Editing a minibinder against a Flavobacterium SRPBCC domain-containing protein

The starting design is a 67-residue minibinder with three helices, set against an SRPBCC domain-containing protein from Flavobacterium. All structures and binding changes here are computed, not measured.

Target, possibly one domain of the full protein: MDISEKEPLIYDLALDAPIQKVWQAISDKDKMVQWYFPMMEDFKPQVGFVTQFDVVHPESGNHYQHKWTVTEALDQRKLSYEWNYPDYPGNGLLTFELEPNGDKTHLKLTFKALESFEPQKYPELSMANFNEGWTYFTNALADFVNKQ

Starting design: MSPRMEEFVARAVRIIREAARQAGNLGMPGAVALYREAYQEAVEEFGEEDAEEIIREVNRRLDSRNN

The two are predicted to dock like this:
């Protein structure tokens, strides 16, 4: 495990939406395509559900096939799935945790490496690159759910 | 896919390739942003269901081995 992969990435969001809307945004495929990955396949918040979808980098033409495996799904409270790329080393765990914040929602996103992505060999899979990605996506999620 | 959808896909592929080339060092978040921009335009013109088909086809056509 690379030293850069030792600590998880953690993001705390105060979302201006009720918990049911936030849950739908992270667990309903039709919502997820709007703020997350527009080319994603189906998604169900059910332990053991597996989905795969490809993202082709428009400059390199490299395929970054995403594979997600749901490991925990507690309605309106917690969603976790493993995150890996079949053609590349590594395995990560993405976790969304929701708590009431009055009539609004606090969301905690955690991403950690379970198996090294070998960032020395594959710099595009570094924790710094994942941090840039999650910063982008957490802002997109907030923008999506805060629109009323 | 209708002829209008085909025209949109072809144009989106060209625009995304050119934007990525001009960036010169595009990371994955930037690449996804280009896809999301095209998706949002497709939703406006064709609706959500057709836009999903469009964006998956744009993604498929950006594979260098398929072009």

The binder's second helix lies across the target's F37, P38 and M39 and reaches the helix bearing Y136 and F137. Its third helix meets the target strand around V56 and extends to K29, while its first helix rests against the target's loop residue P58. Each mutant is made from, and compared with, the best design so far, called the parent sequence.

1. What does N59F do to binding? Prediction: decline, and a large one. The binder's N59, in helix 3, hydrogen-bonds to the backbone of the target's D54 and V56. Phenylalanine touches the target's M39, D54 and V55, but its ring cannot make those bonds, which probably explains the loss. The parent sequence stays.

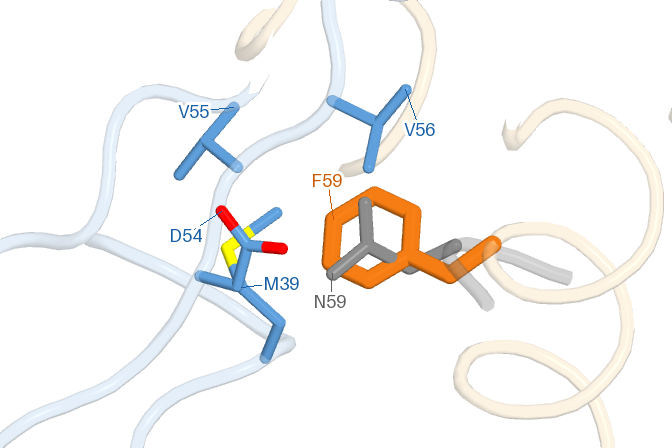
N59F beside target M39, D54, V55 and V56, with the old side chain gray, the new one orange and target residues blue. Each close-up shows one of several predicted models, with close polar atoms joined by dashes; only those that persist from model to model count as bonds in the text.

2. Does the binder bind the target better with N59A? Prediction: no, far worse. Alanine only grazes the target's V56 and also forfeits the backbone bonds. Since a small side chain suffers as a large one does, the missing polar group is a likelier cause than crowding. The edit is dropped.

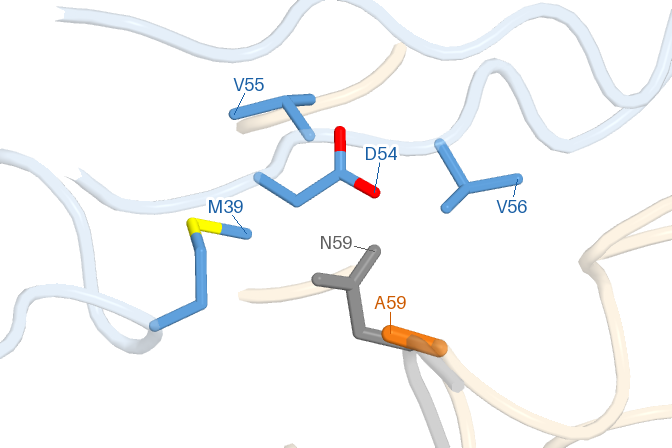
N59A with target M39, D54, V55 and V56.

3. Is it true that R36F/I55L would leave binding unaffected? Prediction: no, binding would drop sharply. The binder's R36, in helix 2, hydrogen-bonds to the target's Y136 and the backbone of Q34 and W35. Phenylalanine lies against target residues Q34, W35, Y36 and P38 without those bonds. In helix 3, leucine keeps I55's contact with the target's P38 but loses M39. Neither edit can be blamed individually, and both are discarded.

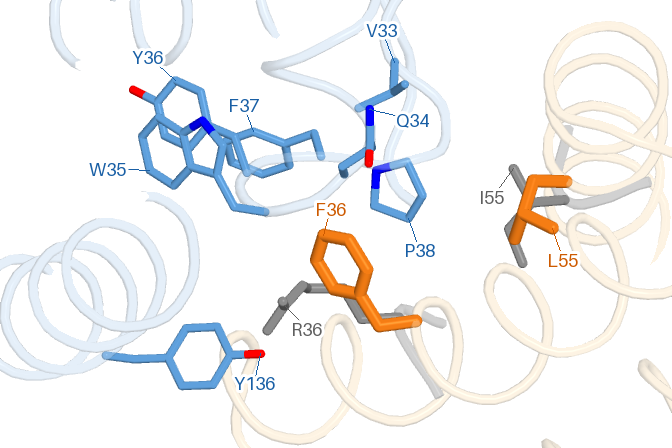
R36F/I55L with target V33 through P38 and Y136.

4. Would the L26H mutant bind more weakly than the parent sequence, or more strongly? Prediction: probably neither; roughly equal. The binder's loop residue L26 touches the target's H57 and bonds to it through the backbone. Histidine merely brushes the target's N129, but the binder's G27 takes over the backbone bond, perhaps compensating. The parent sequence stands.

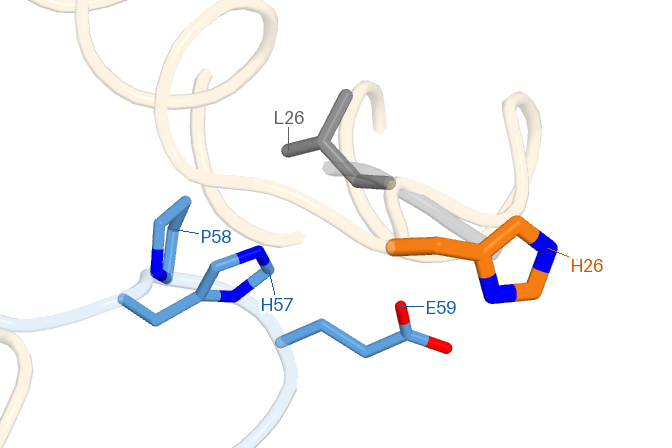
L26H near target H57, P58 and E59.

5. What change in binding follows from S64T? Prediction: essentially none. This position, in the binder's tail, hardly reaches the target's S60 and G61 with either side chain. Threonine's extra methyl group seems to find nothing to engage, and the edit is not kept.

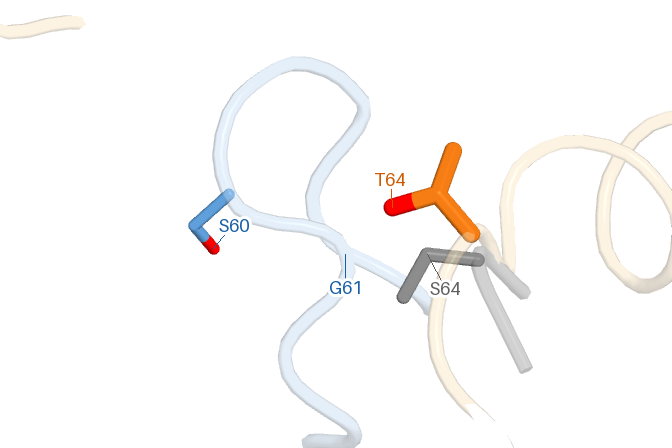
S64T near target S60 and G61.

6. Is binding better with R36A/L62W? Prediction: no, about the same. Alanine gives up the arginine's hydrogen bonds, while the binder's Q40 picks up one to the backbone of the target's Q34. Tryptophan, in helix 3, meets the target's V56 and P58 as leucine did. The arginine thus looks dispensable in this setting, although the two edits could be offsetting each other. Neither is retained.

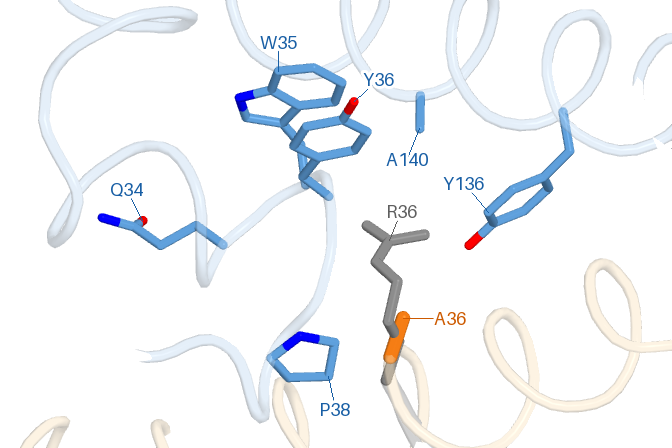
R36A with target Q34, W35, Y36, P38, Y136 and A140.

7. Would Y35D leave binding unaffected? Prediction: no, binding would fall steeply. The binder's Y35, in helix 2, rests on the target's M39 and hydrogen-bonds to the backbone of V56. Aspartate still touches that methionine, but the bond disappears and the binder shifts on the target. It is probably too short to span the gap, and its charge suits a nonpolar neighbour poorly. Tyrosine stays.

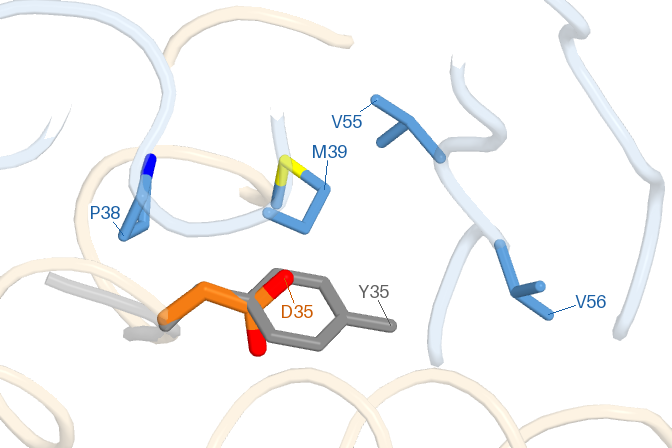
Y35D with target P38, M39, V55 and V56.

8. Would the A31H mutant bind more weakly or more strongly? Prediction: much more weakly, most likely. The binder's A31, in helix 2, sits against the target's P58. Histidine adds contact with the target's H57, but the binder's M28 loses touch with both that residue and V55. The ring may crowd a space suited to a methyl group. The edit is set aside.

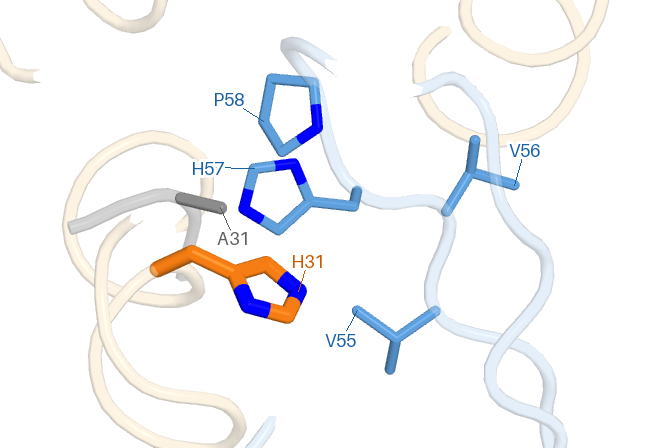
A31H against target V55 through P58.

9. How would you sum up the effect of Y39E on binding? Prediction: a large decline. The binder's Y39, in helix 2, covers the target's V33 and P38. Glutamate reaches only the proline, and the binder's R36 loses its bond to the target's Y136. A charged group is plausibly a poor substitute for a ring over this nonpolar patch. The parent sequence is unchanged.

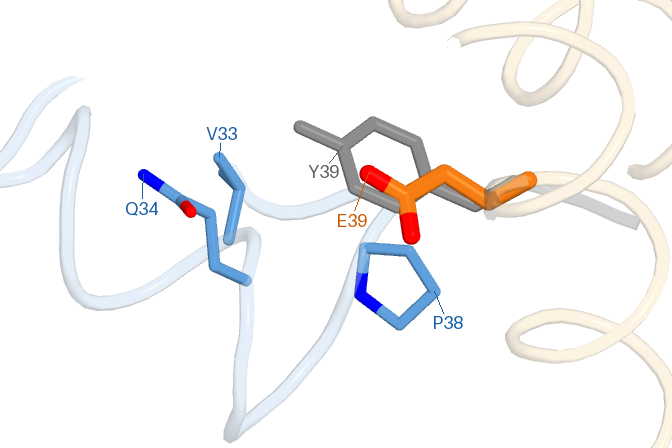
Y39E with target V33, Q34 and P38.

10. Does L26F/E52H improve binding? Prediction: no, it stays about the same. Phenylalanine preserves the binder loop's contacts with the target's H57. In helix 3, E52 forms a salt bridge with the target's K29 but lies near the like-charged D30. Histidine instead hydrogen-bonds to the target's K29 and the backbone of P38 and M40, and touches V33 and M39. These contacts may make up for the salt bridge, though the pairing leaves that uncertain. Neither edit goes forward.

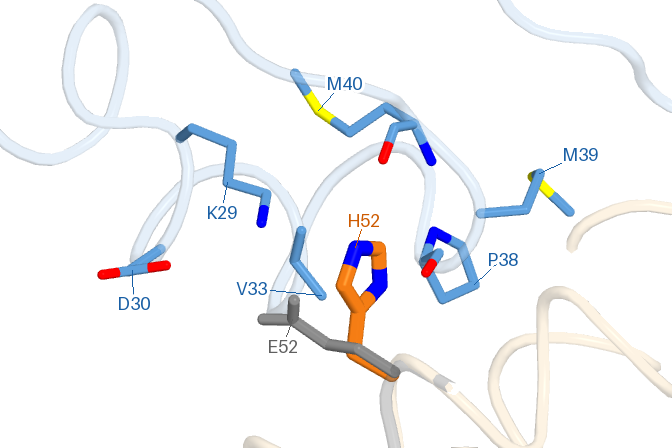
E52H among target K29, D30, V33, P38, M39 and M40.

11. Is it true that M28Q would make no difference to binding? Prediction: yes, essentially none. The binder's M28, near the start of helix 2, touches the target's V55, H57 and Y64. Glutamine keeps only Y64, suggesting that methionine's other contacts add little. The edit is not adopted.

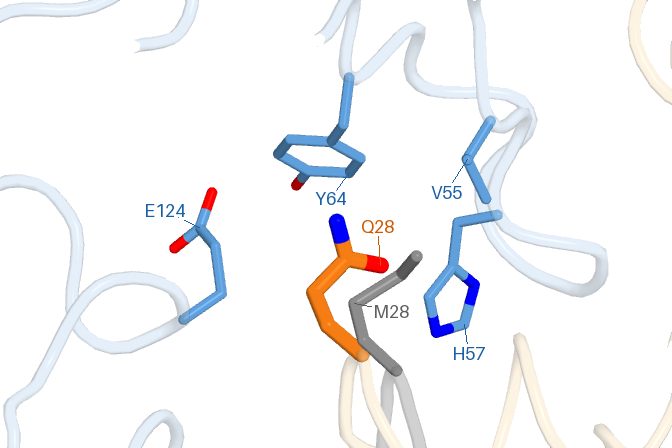
M28Q with target V55, H57, Y64 and E124.

12. Would the M28I mutant bind more weakly than the parent sequence, or more strongly? Prediction: more strongly, most likely. Like glutamine, isoleucine keeps only the contact with the target's Y64, so the contacts do not explain the gain. A compact, nonpolar side chain may simply sit better against that ring. This mutant becomes the parent sequence.

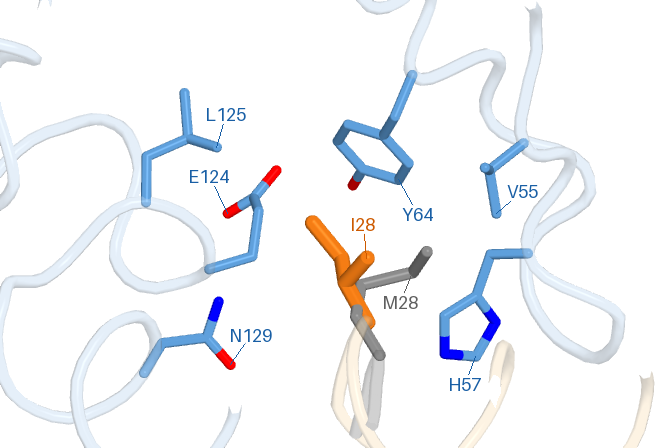
M28I with target V55, H57, Y64, E124, L125 and N129.

13. In brief, what does V32W do to binding? Prediction: a steep decline. The binder's V32, in helix 2, nestles among the target's F37, V55 and F137. Tryptophan keeps these and also reaches target residues V56, H57, Y64 and H66, while the binder's R36 loses contact with the target's P38. The added contacts probably reflect an overfilled hydrophobic site. Valine is retained.

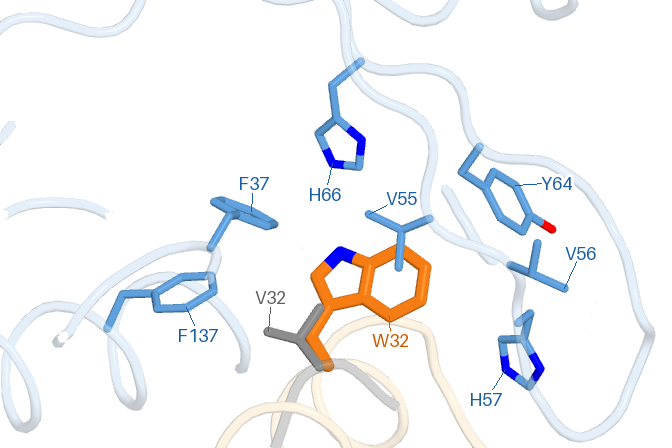
V32W among target F37, V55, V56, H57, Y64, H66 and F137.

14. Does the binder bind better with E52K? Prediction: no, worse. Reversing the charge creates a salt bridge with the target's D30 but places lysine beside the target's K29, already close to the binder's positive R56. Glutamate and histidine both interact favorably with that target lysine, so repulsion is a plausible cause. The edit is dropped.

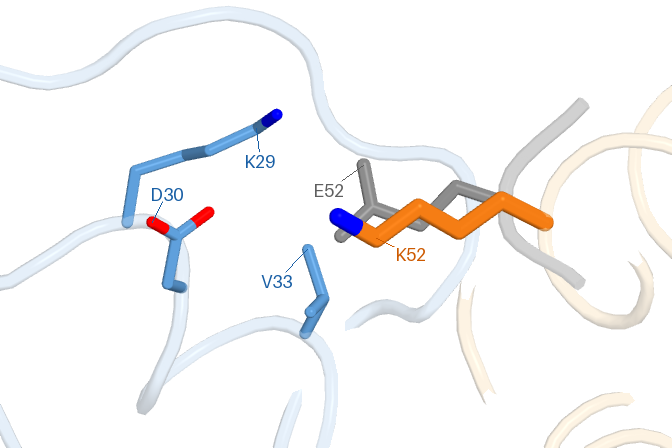
E52K with target K29, D30 and V33.

15. Would binding be unaffected by I28Y? Prediction: no, it would drop. Tyrosine leaves the target's Y64 to touch F37 and hydrogen-bond to H66. Meanwhile the binder's V32 loses contact with the target's F37, so the large ring may be displacing a useful neighbour. The parent sequence keeps isoleucine.

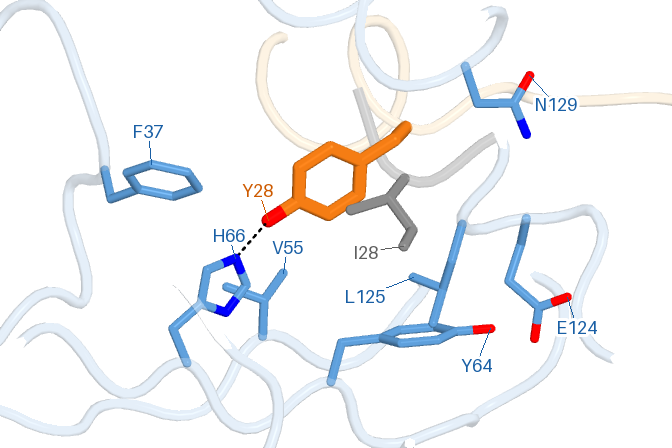
I28Y with target F37, V55, Y64, H66, E124, L125 and N129.

16. Would the L62V mutant be a weaker binder or a stronger one? Prediction: stronger, most likely. Valine, late in the binder's third helix, meets the target's V56 and P58, just as leucine and tryptophan do. The smaller side chain may fit more comfortably, but the contacts give no clear reason. L62V joins M28I in the parent sequence.

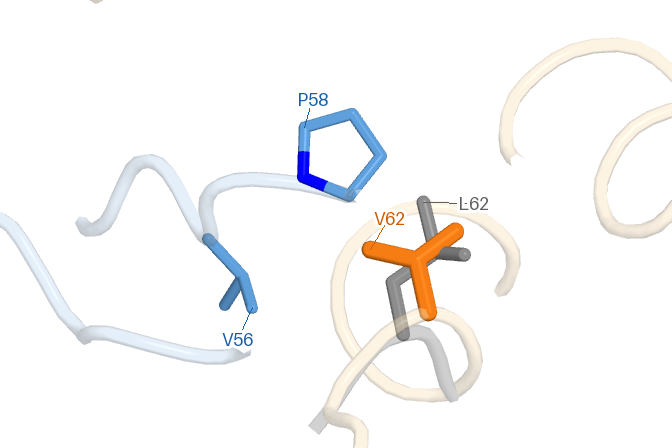
L62V against target V56 and P58.

17. What is the binding consequence of P29S/R36M? Prediction: improvement. The binder's P29, early in helix 2, lies against the target's N129, E132 and G133, whereas serine only skims that region. Methionine trades the arginine's hydrogen bonds for contact with target residues Q34, W35, Y36 and P38. Phenylalanine touches the same residues in the much poorer R36F/I55L mutant, so these contacts alone cannot explain the gain. Methionine's flexibility may help, but so may the serine. Both edits enter the parent sequence.

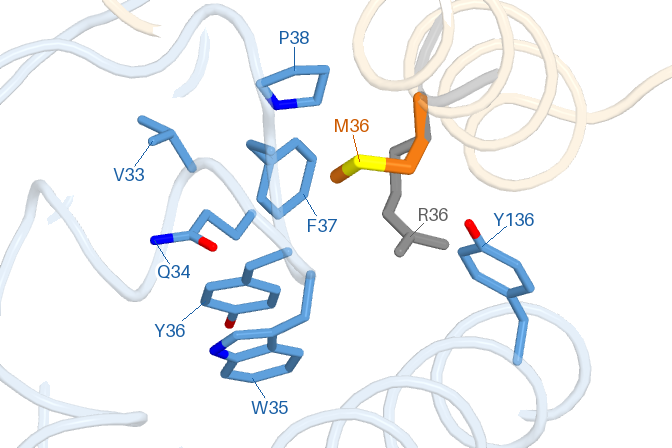
R36M with target V33 through P38 and Y136.

18. Does the binder bind the target better with N59Q? Prediction: no, about the same. Glutamine preserves the hydrogen bonds to the backbone of the target's D54 and V56, and also leans on V55 and V56. Set beside the phenylalanine and alanine mutants, this suggests that the amide matters more than its exact reach. Asparagine stays.

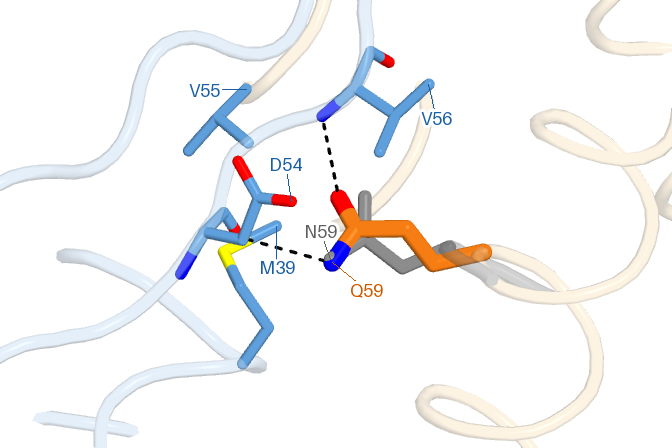
N59Q with target M39, D54, V55 and V56.

The best design overall carries M28I/P29S/R36M/L62V. It is predicted to bind far better than the starting design, and its interface is modelled with confidence.

Final design: MSPRMEEFVARAVRIIREAARQAGNLGISGAVALYMEAYQEAVEEFGEEDAEEIIREVNRRVDSRNN

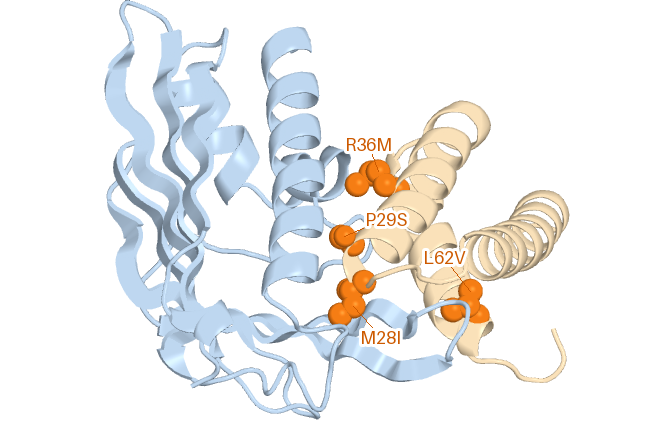
The final complex, with the target pale blue, the binder pale orange and side chains that differ from the start as orange spheres.

What does this target want from a binder? The predictions favor hydrogen bonds to the backbone of its D54 to V56 strand, supplied by an amide at binder position 59 and tyrosine at 35. Around these they favor modest nonpolar side chains: alanine at 31 against the target's P58, valine at 32 among F37, V55 and F137, isoleucine at 28 against Y64, and valine at 62 beside V56 and P58. Tyrosine at binder position 39 suits the target's V33 and P38.

Methionine at binder position 36 and serine at 29 are favored as a pair. Position 52 appears to need a side chain compatible with the target's K29, such as glutamate, while binder positions 26 and 64 tolerate the changes tried. The predictions argue against bulky rings at binder positions 28, 31 and 32, acidic replacements for the tyrosines at 35 and 39, lysine at 52, the R36F/I55L combination, and losing the amide at 59.